# Nanobody mutations at a glutaredoxin interface

The target is a glutaredoxin domain-containing protein from Mesangiospermae.

Target sequence: MCKAKSINKTYCGYCQRVKHLLTQLGVSYKVVKLDKEGDGAVVQSALADWTGLTTVPNVFIGGNHIGGCDSVTEKHQAGQLVPLLRSARAVET

Starting nanobody, numbered sequentially rather than by an antibody scheme: EVQLVESGGGVVQPGGSLRLSCVASRIDFSRRIMAWYRQTPGNQRDWLATISNKDNEAYADSVKGRFTVSRDNAKNTVYLQMNSLRPEDTALYYCRDRLLDYWGQGTLVTVSS

Modelled complex:
């Protein structure tokens, strides 16, 4: 199973920035594009209930909600993102 | 390890009904988004229905009005009630944890005269 997941929409600049960061870090991640899914509205509503976040990207690492582009960027800049990815085994050690 | 186990498939005549079950283990089921898919040989899995943790439902146009998804959190079970079955509904039916991509093994439904 994918250890990191980004919930995106096809035409989302913030989503592309998060994908770029994760790719640079060598992360094994999965993208879910809600605007391409027949159940996208139901999934988005459920994510809002879980997380309080109604926007994309919506990033999960090891089943834990991390947040959107700003939250992921902040954790990376604070040196916290890579340890989370390693504990979820989303990157090589 | 998360397991999803489908059951309830079988052989039924056109116009008939079946109720599929999918029992989940080793997950916090009440918070999961569950979905049903089906697959015929040589084809991709087709999405049929999704039910959220708040019982919001979505259906593919091909099954809307005939299929109903429901859940029972006390039993860690999601159901697919299939009515007015047609020969083209013959397929292997899978349940899925929509966000974490766990899949069951499938249960076979055959609709034939």
């Amino acid at each position: 199973m994918c250890k990191a997941k980004s919930i995106n929409k096809t035409y989302c600049g913030y989503c592309q920035r998060v994908k770029h960061l994760l790719t640079q870090l060598g992360v094994s991640y999965k993208v879910v594009k809600l605007d391409k899914e027949g159940d996208g509205a139901v999934v988005q509503s459920a994510l809002a209930d879980w997380t309080g976040l109604t926007t994309v990207p919506n990033v999960f690492i090891g089943g834990n909600h991390i947040g959107g582009c700003d939250s992921v960027t902040e954790k990376h800049q604070a040196g916290q993102l890579v340890p989370l990815l390693r504990s979820a085994r989303a990157v090589e050690t | 390890e998360v397991q999803l186990v489908e059951s309830g498939g079988g052989v039924v005549q056109p116009g008939g009904s079946l109720r599929l079950s999918c029992v989940a283990s080793r997950i916090d089921f009440s918070r999961r988004i569950m979905a049903w898919y089906r697959q015929t040989p040589g084809n991709q899995r087709d999405w049929l229905a999704t039910i959220s943790n708040k019982d919001n439902e979505a259906y593919a146009d091909s099954v809307k009005g005939r299929f109903t998804v429901s859940r029972d959190n006390a039993k860690n079970t999601v159901y697919l009630q299939m009515n007015s079955l047609r020969p083209e509904d013959t397929a292997l039916y899978y349940c899925r944890d929509r966000l974490l991509d766990y899949w069951g093994q499938g249960t076979l439904v055959t609709v034939s005269s």

All structures and outcomes here are computed, not measured, so they may be mistaken.

## 1. L99Q

L99Q, in CDR3, is predicted to impair binding, so leucine stays. L99 lies against target L47 and W50 and makes a backbone hydrogen bond with target K5. With glutamine, the nanobody cannot be placed reliably. A polar amide probably suits this hydrophobic patch poorly.

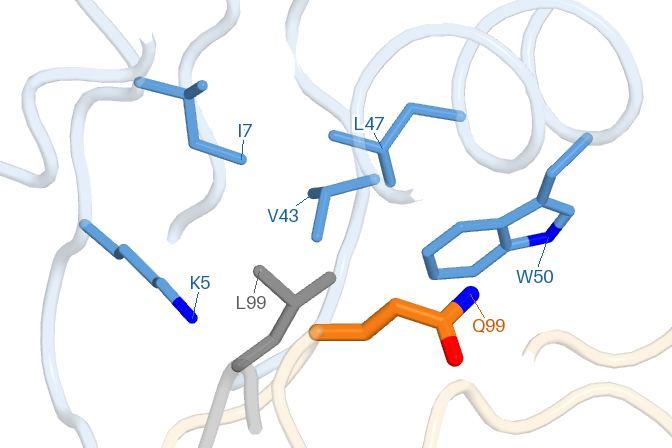
L99Q, with the old side chain gray, the new one orange, and target residues including K5, L47 and W50 blue. Here and below, any dashes link polar atoms that lie close in one sampled model; the description keeps to bonds found in a majority of the models.

## 2. L99I

L99I ranks higher and becomes the parent sequence. Isoleucine keeps leucine's contacts and also reaches target F60. Nearby, binder L100 and D101 gain backbone hydrogen bonds with target C2 and M1, respectively. Branching close to the backbone may fit the patch better and help align the loop with the target's N-terminus.

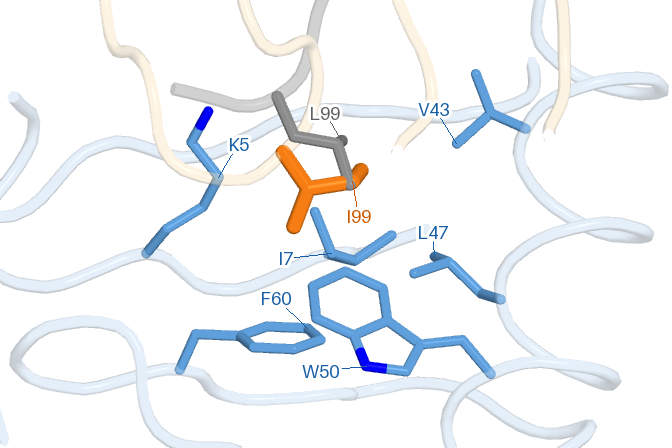
L99I among target L47, W50 and F60.

## 3. N56I/L100F

N56I/L100F is predicted to be harmful and is dropped. In CDR2, either residue at position 56 touches target V42. In CDR3, F100 keeps leucine's packing against target W50 and G63 and adds M1, but the loop's backbone bonds to target M1 and C2 disappear. The ring may displace the loop, although neither mutation is tested alone.

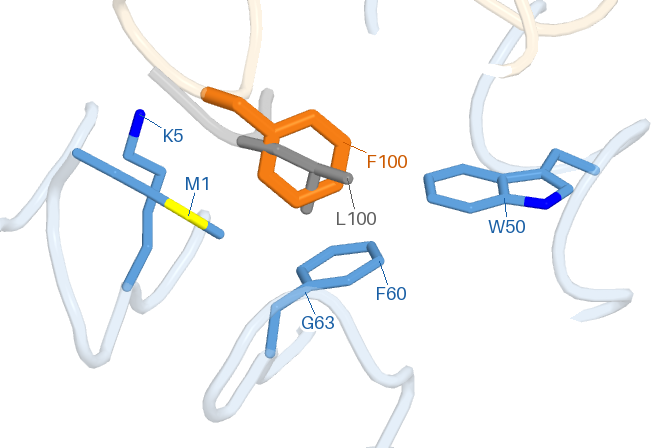
L100F near target M1, W50 and G63.

## 4. D28I/N56R/I99L

The D28I/N56R/I99L design ranks lower than the parent sequence. CDR1 position 28 has no lasting target contact either way, and R56 still meets target V42. Restoring L99 gives up target F60, while binder D101 loses target M1 and C2. This undoes much of design 2, making I99L the likeliest cause.

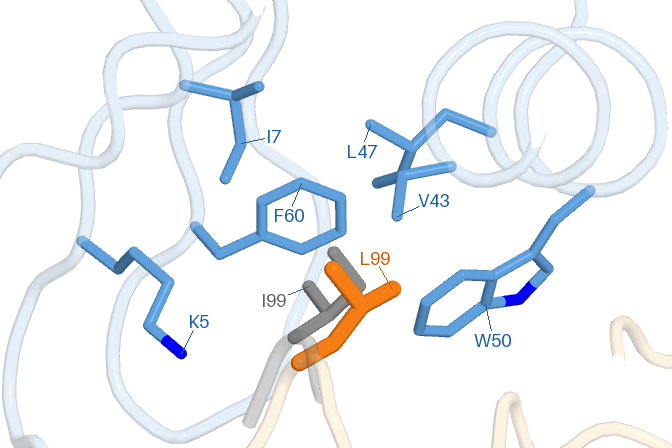
I99L beside target L47, W50 and F60.

## 5. Y102K

At the end of CDR3, Y102K is predicted to impair binding. Tyrosine rests against target M1, whereas lysine finds no stable partner, and the loop's backbone bonds to target M1 and C2 are lost. A flat ring plausibly supports methionine better than a flexible, charged chain.

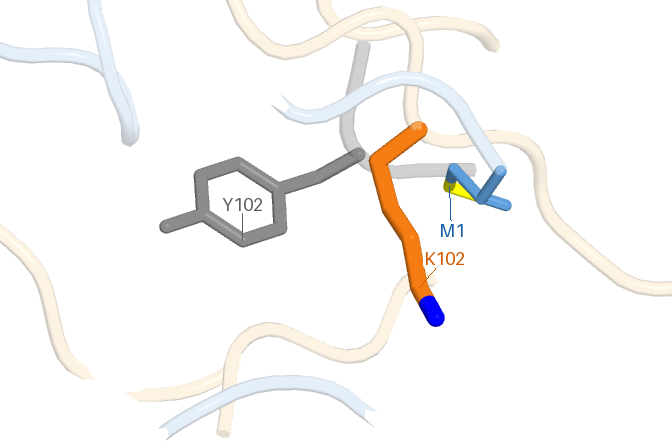
Y102K with target M1.

## 6. Y102R

Y102R also ranks lower, so tyrosine remains. Arginine loses target M1, the same backbone bonds vanish, and binder D101 loses its salt bridge with target K5. Neither basic residue seems able to replace the ring.

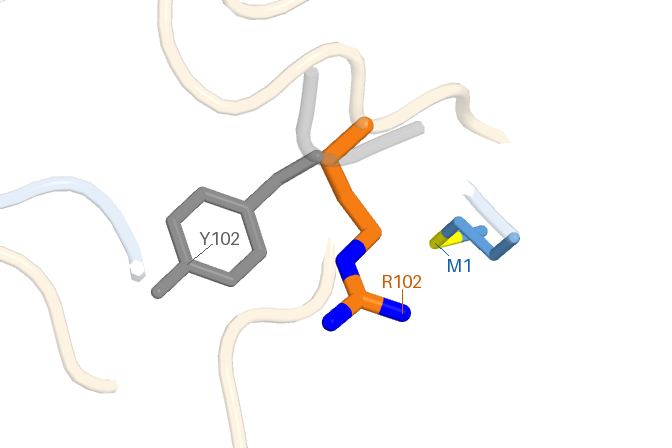
Y102R with target M1.

## 7. D101E/Y102R

Together, D101E/Y102R are predicted to be harmful. Here R102 does touch target M1. E101 keeps the salt bridge to target K5 but trades aspartate's contacts with target M1 and C2 for packing against K5 and K30. The longer acid may shift the loop, but Y102R is unfavorable alone, so glutamate's share is uncertain.

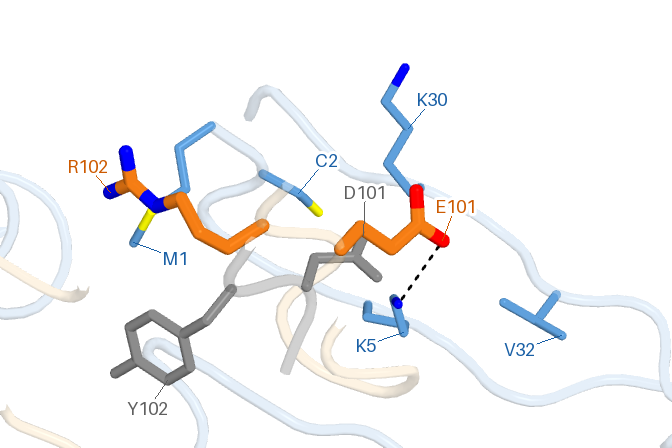
D101E/Y102R near target M1, C2, K5 and K30.

## 8. L100P

With L100P, the design ranks lower. Proline retains target G63 but loses W50, and the loop's backbone bonds to target M1 and C2 go too. Its compact ring restricts the backbone and lacks an amide hydrogen, which could disturb both packing and pairing.

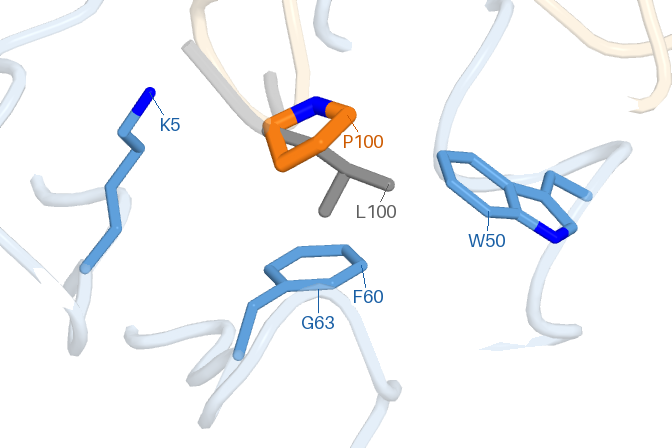
L100P beside target W50, F60 and G63.

## 9. L100Y

L100Y is predicted to impair binding. Tyrosine preserves packing against target W50 and G63 and adds a hydrogen bond to the G63 backbone. As with phenylalanine, however, backbone pairing with target M1 and C2 is lost, suggesting that an aromatic ring is too bulky for this loop arrangement.

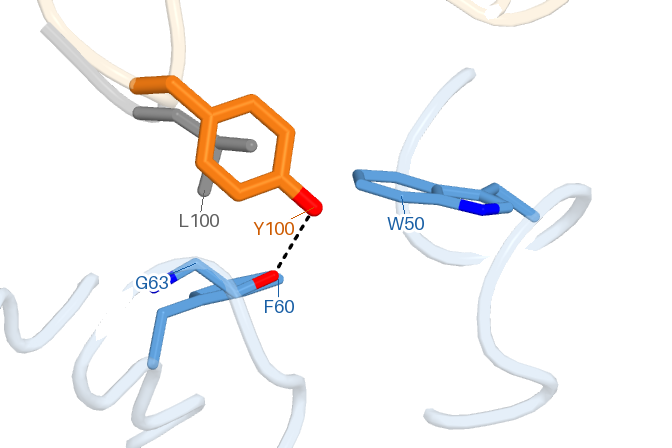
L100Y with target W50, F60 and G63.

## 10. N53Y

In CDR2, N53Y ranks lower. Asparagine only grazes target A46 and D49, while tyrosine packs against target A46 and W50 and hydrogen-bonds to the W50 backbone. Meanwhile, CDR3 loses its backbone bonds to target M1 and C2. Accommodating the large ring may cost more elsewhere than it gains locally.

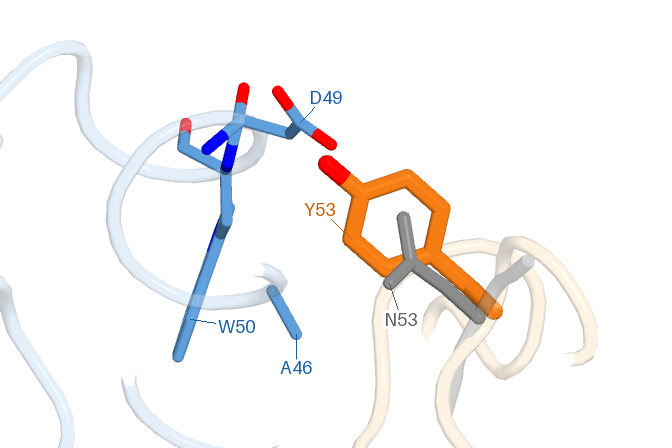
N53Y facing target A46, D49 and W50.

## 11. L100N

L100N is predicted to be very harmful, and design 2 remains the parent sequence. No dependable bound arrangement emerges, so the new contacts are unknown. Small, polar asparagine presumably cannot replace leucine's hydrophobic surface against target W50.

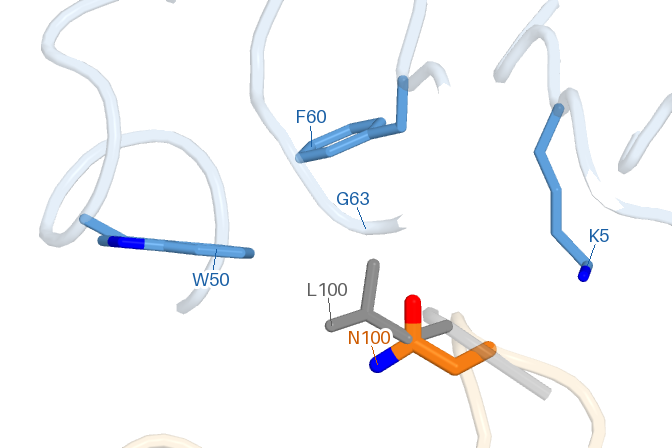
L100N with target W50, F60 and G63.

## 12. R31L/N53L/E57T

R31L/N53L/E57T is predicted to improve binding, and all three mutations enter the parent sequence. In CDR1, L31 reaches target W50, where arginine had no steady partner. L53 turns a glancing contact into packing along target A46, D49 and W50. CDR2 position 57 only brushes target V42 before and after.

Hydrophobic coverage of this helix probably explains the gain, though no single mutation can be credited. Binder D101 loses its backbone bond to target M1, so that bond appears dispensable.

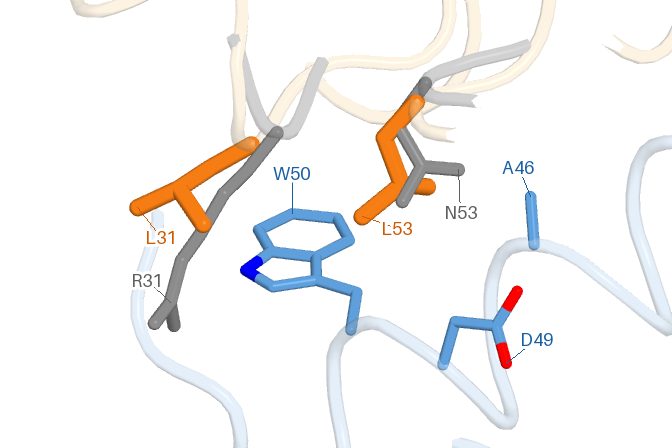
R31L and N53L around target A46, D49 and W50.

## 13. T50N/N56I/D101E

T50N/N56I/D101E ranks far lower than the new parent sequence. Beforehand, T50 in CDR2 hydrogen-bonds to target D39, binder N56 skims target V42 and S45, and binder D101 forms a salt bridge with target K5. The mutant has no trustworthy placement. Disturbed polar pairing is a reasonable guess, but the effects cannot be separated.

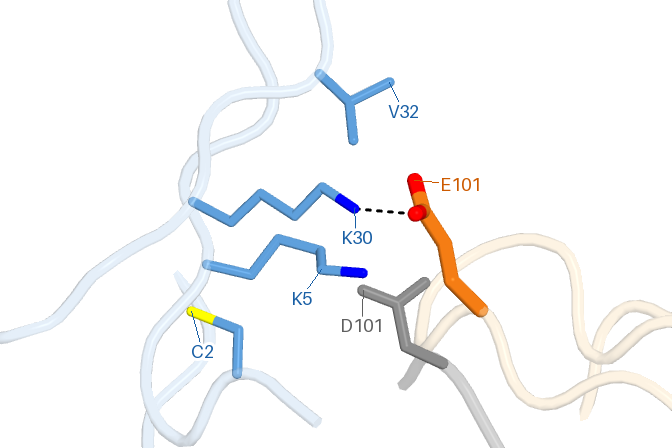
D101E near target C2, K5 and K30.

## 14. I33F/T50S

I33F/T50S is predicted to impair binding greatly and is discarded. In CDR1, position 33 shifts from target A46 and L47 to V42, V43 and A46. S50 preserves threonine's contacts with target D39, but binder L53 loses its packing along the helix. The bulkier F33 may push that helix away, although serine could also contribute.

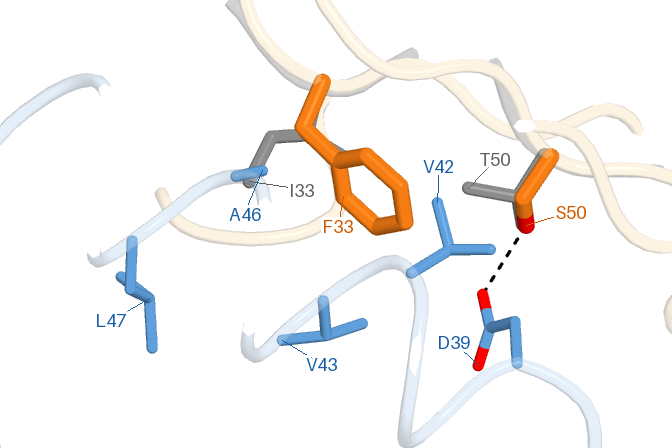
I33F/T50S beside target D39, V42, V43, A46 and L47.

## 15. N56I/R96K

N56I/R96K is predicted to be helpful and is carried forward. I56, like asparagine, only grazes target V42, and K96 in CDR3 still puts a positive charge near target K5. Elsewhere, binder R32 gains packing against target W50, and binder L100 against target F60. The mutated residues' own contacts do not explain the gain, which may be indirect.

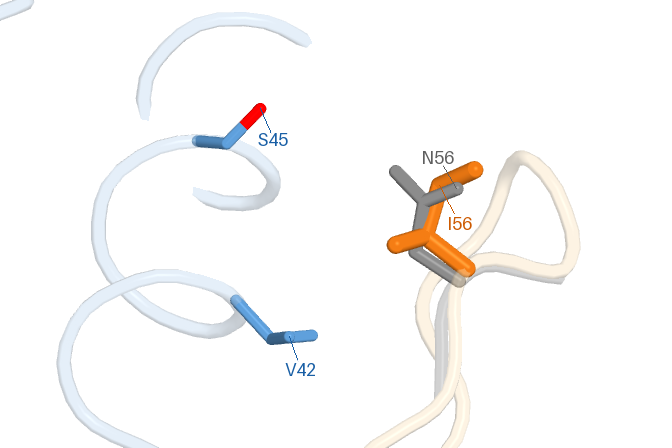
N56I near target V42 and S45.

## 16. L53P

L53P ranks lower, so leucine is kept. Leucine covers target A46, D49 and W50, whereas proline scarcely reaches A46. Binder A58 also loses target V42. Proline probably offers too little reach and may distort CDR2.

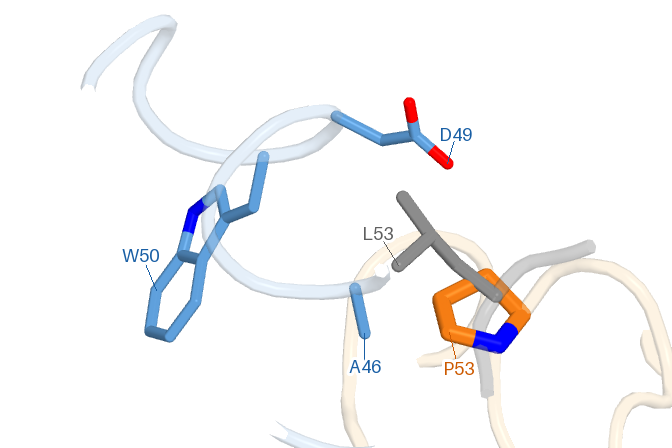
L53P facing target A46, D49 and W50.

## What the target wants from a binder

Design 15 is the best overall and ranks far higher than the start. It carries R31L/N53L/N56I/E57T/R96K/L99I.

Final sequence: EVQLVESGGGVVQPGGSLRLSCVASRIDFSLRIMAWYRQTPGNQRDWLATISLKDITAYADSVKGRFTVSRDNAKNTVYLQMNSLRPEDTALYYCKDRILDYWGQGTLVTVSS

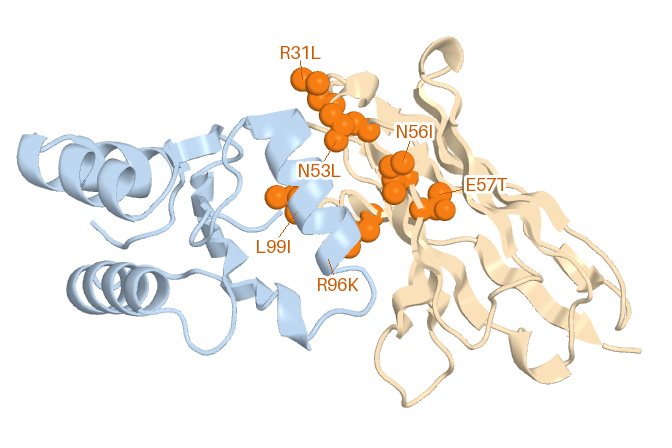
The final complex, with the target pale blue, the binder pale orange, and side chains that differ from the start as orange spheres.

The predictions favor medium-sized aliphatic side chains around target W50. The clearest cases are binder I99, against target L47, W50 and F60, and binder L100, which also pairs with the backbone of target C2. Binder L31 and L53 extend this coverage, with I33 alongside, though their support comes partly or wholly from combined mutations.

Around that patch, the favored designs keep binder T50 hydrogen-bonded to target D39, binder R98 paired with target E37 and D39, binder D101 paired with target K5, and aromatic binder Y102 against target M1. R98 is never varied, so its importance is inferred from contacts alone. Binder I56 and K96 are favored as a pair.

In the binder, the predictions argue against polar amides at 99 and 100, proline or aromatic rings at 53 and 100, basic residues at 102, and probably extra bulk at 33. They favor added packing that leaves the rest of the interface seated, especially the CDR3 backbone against target C2.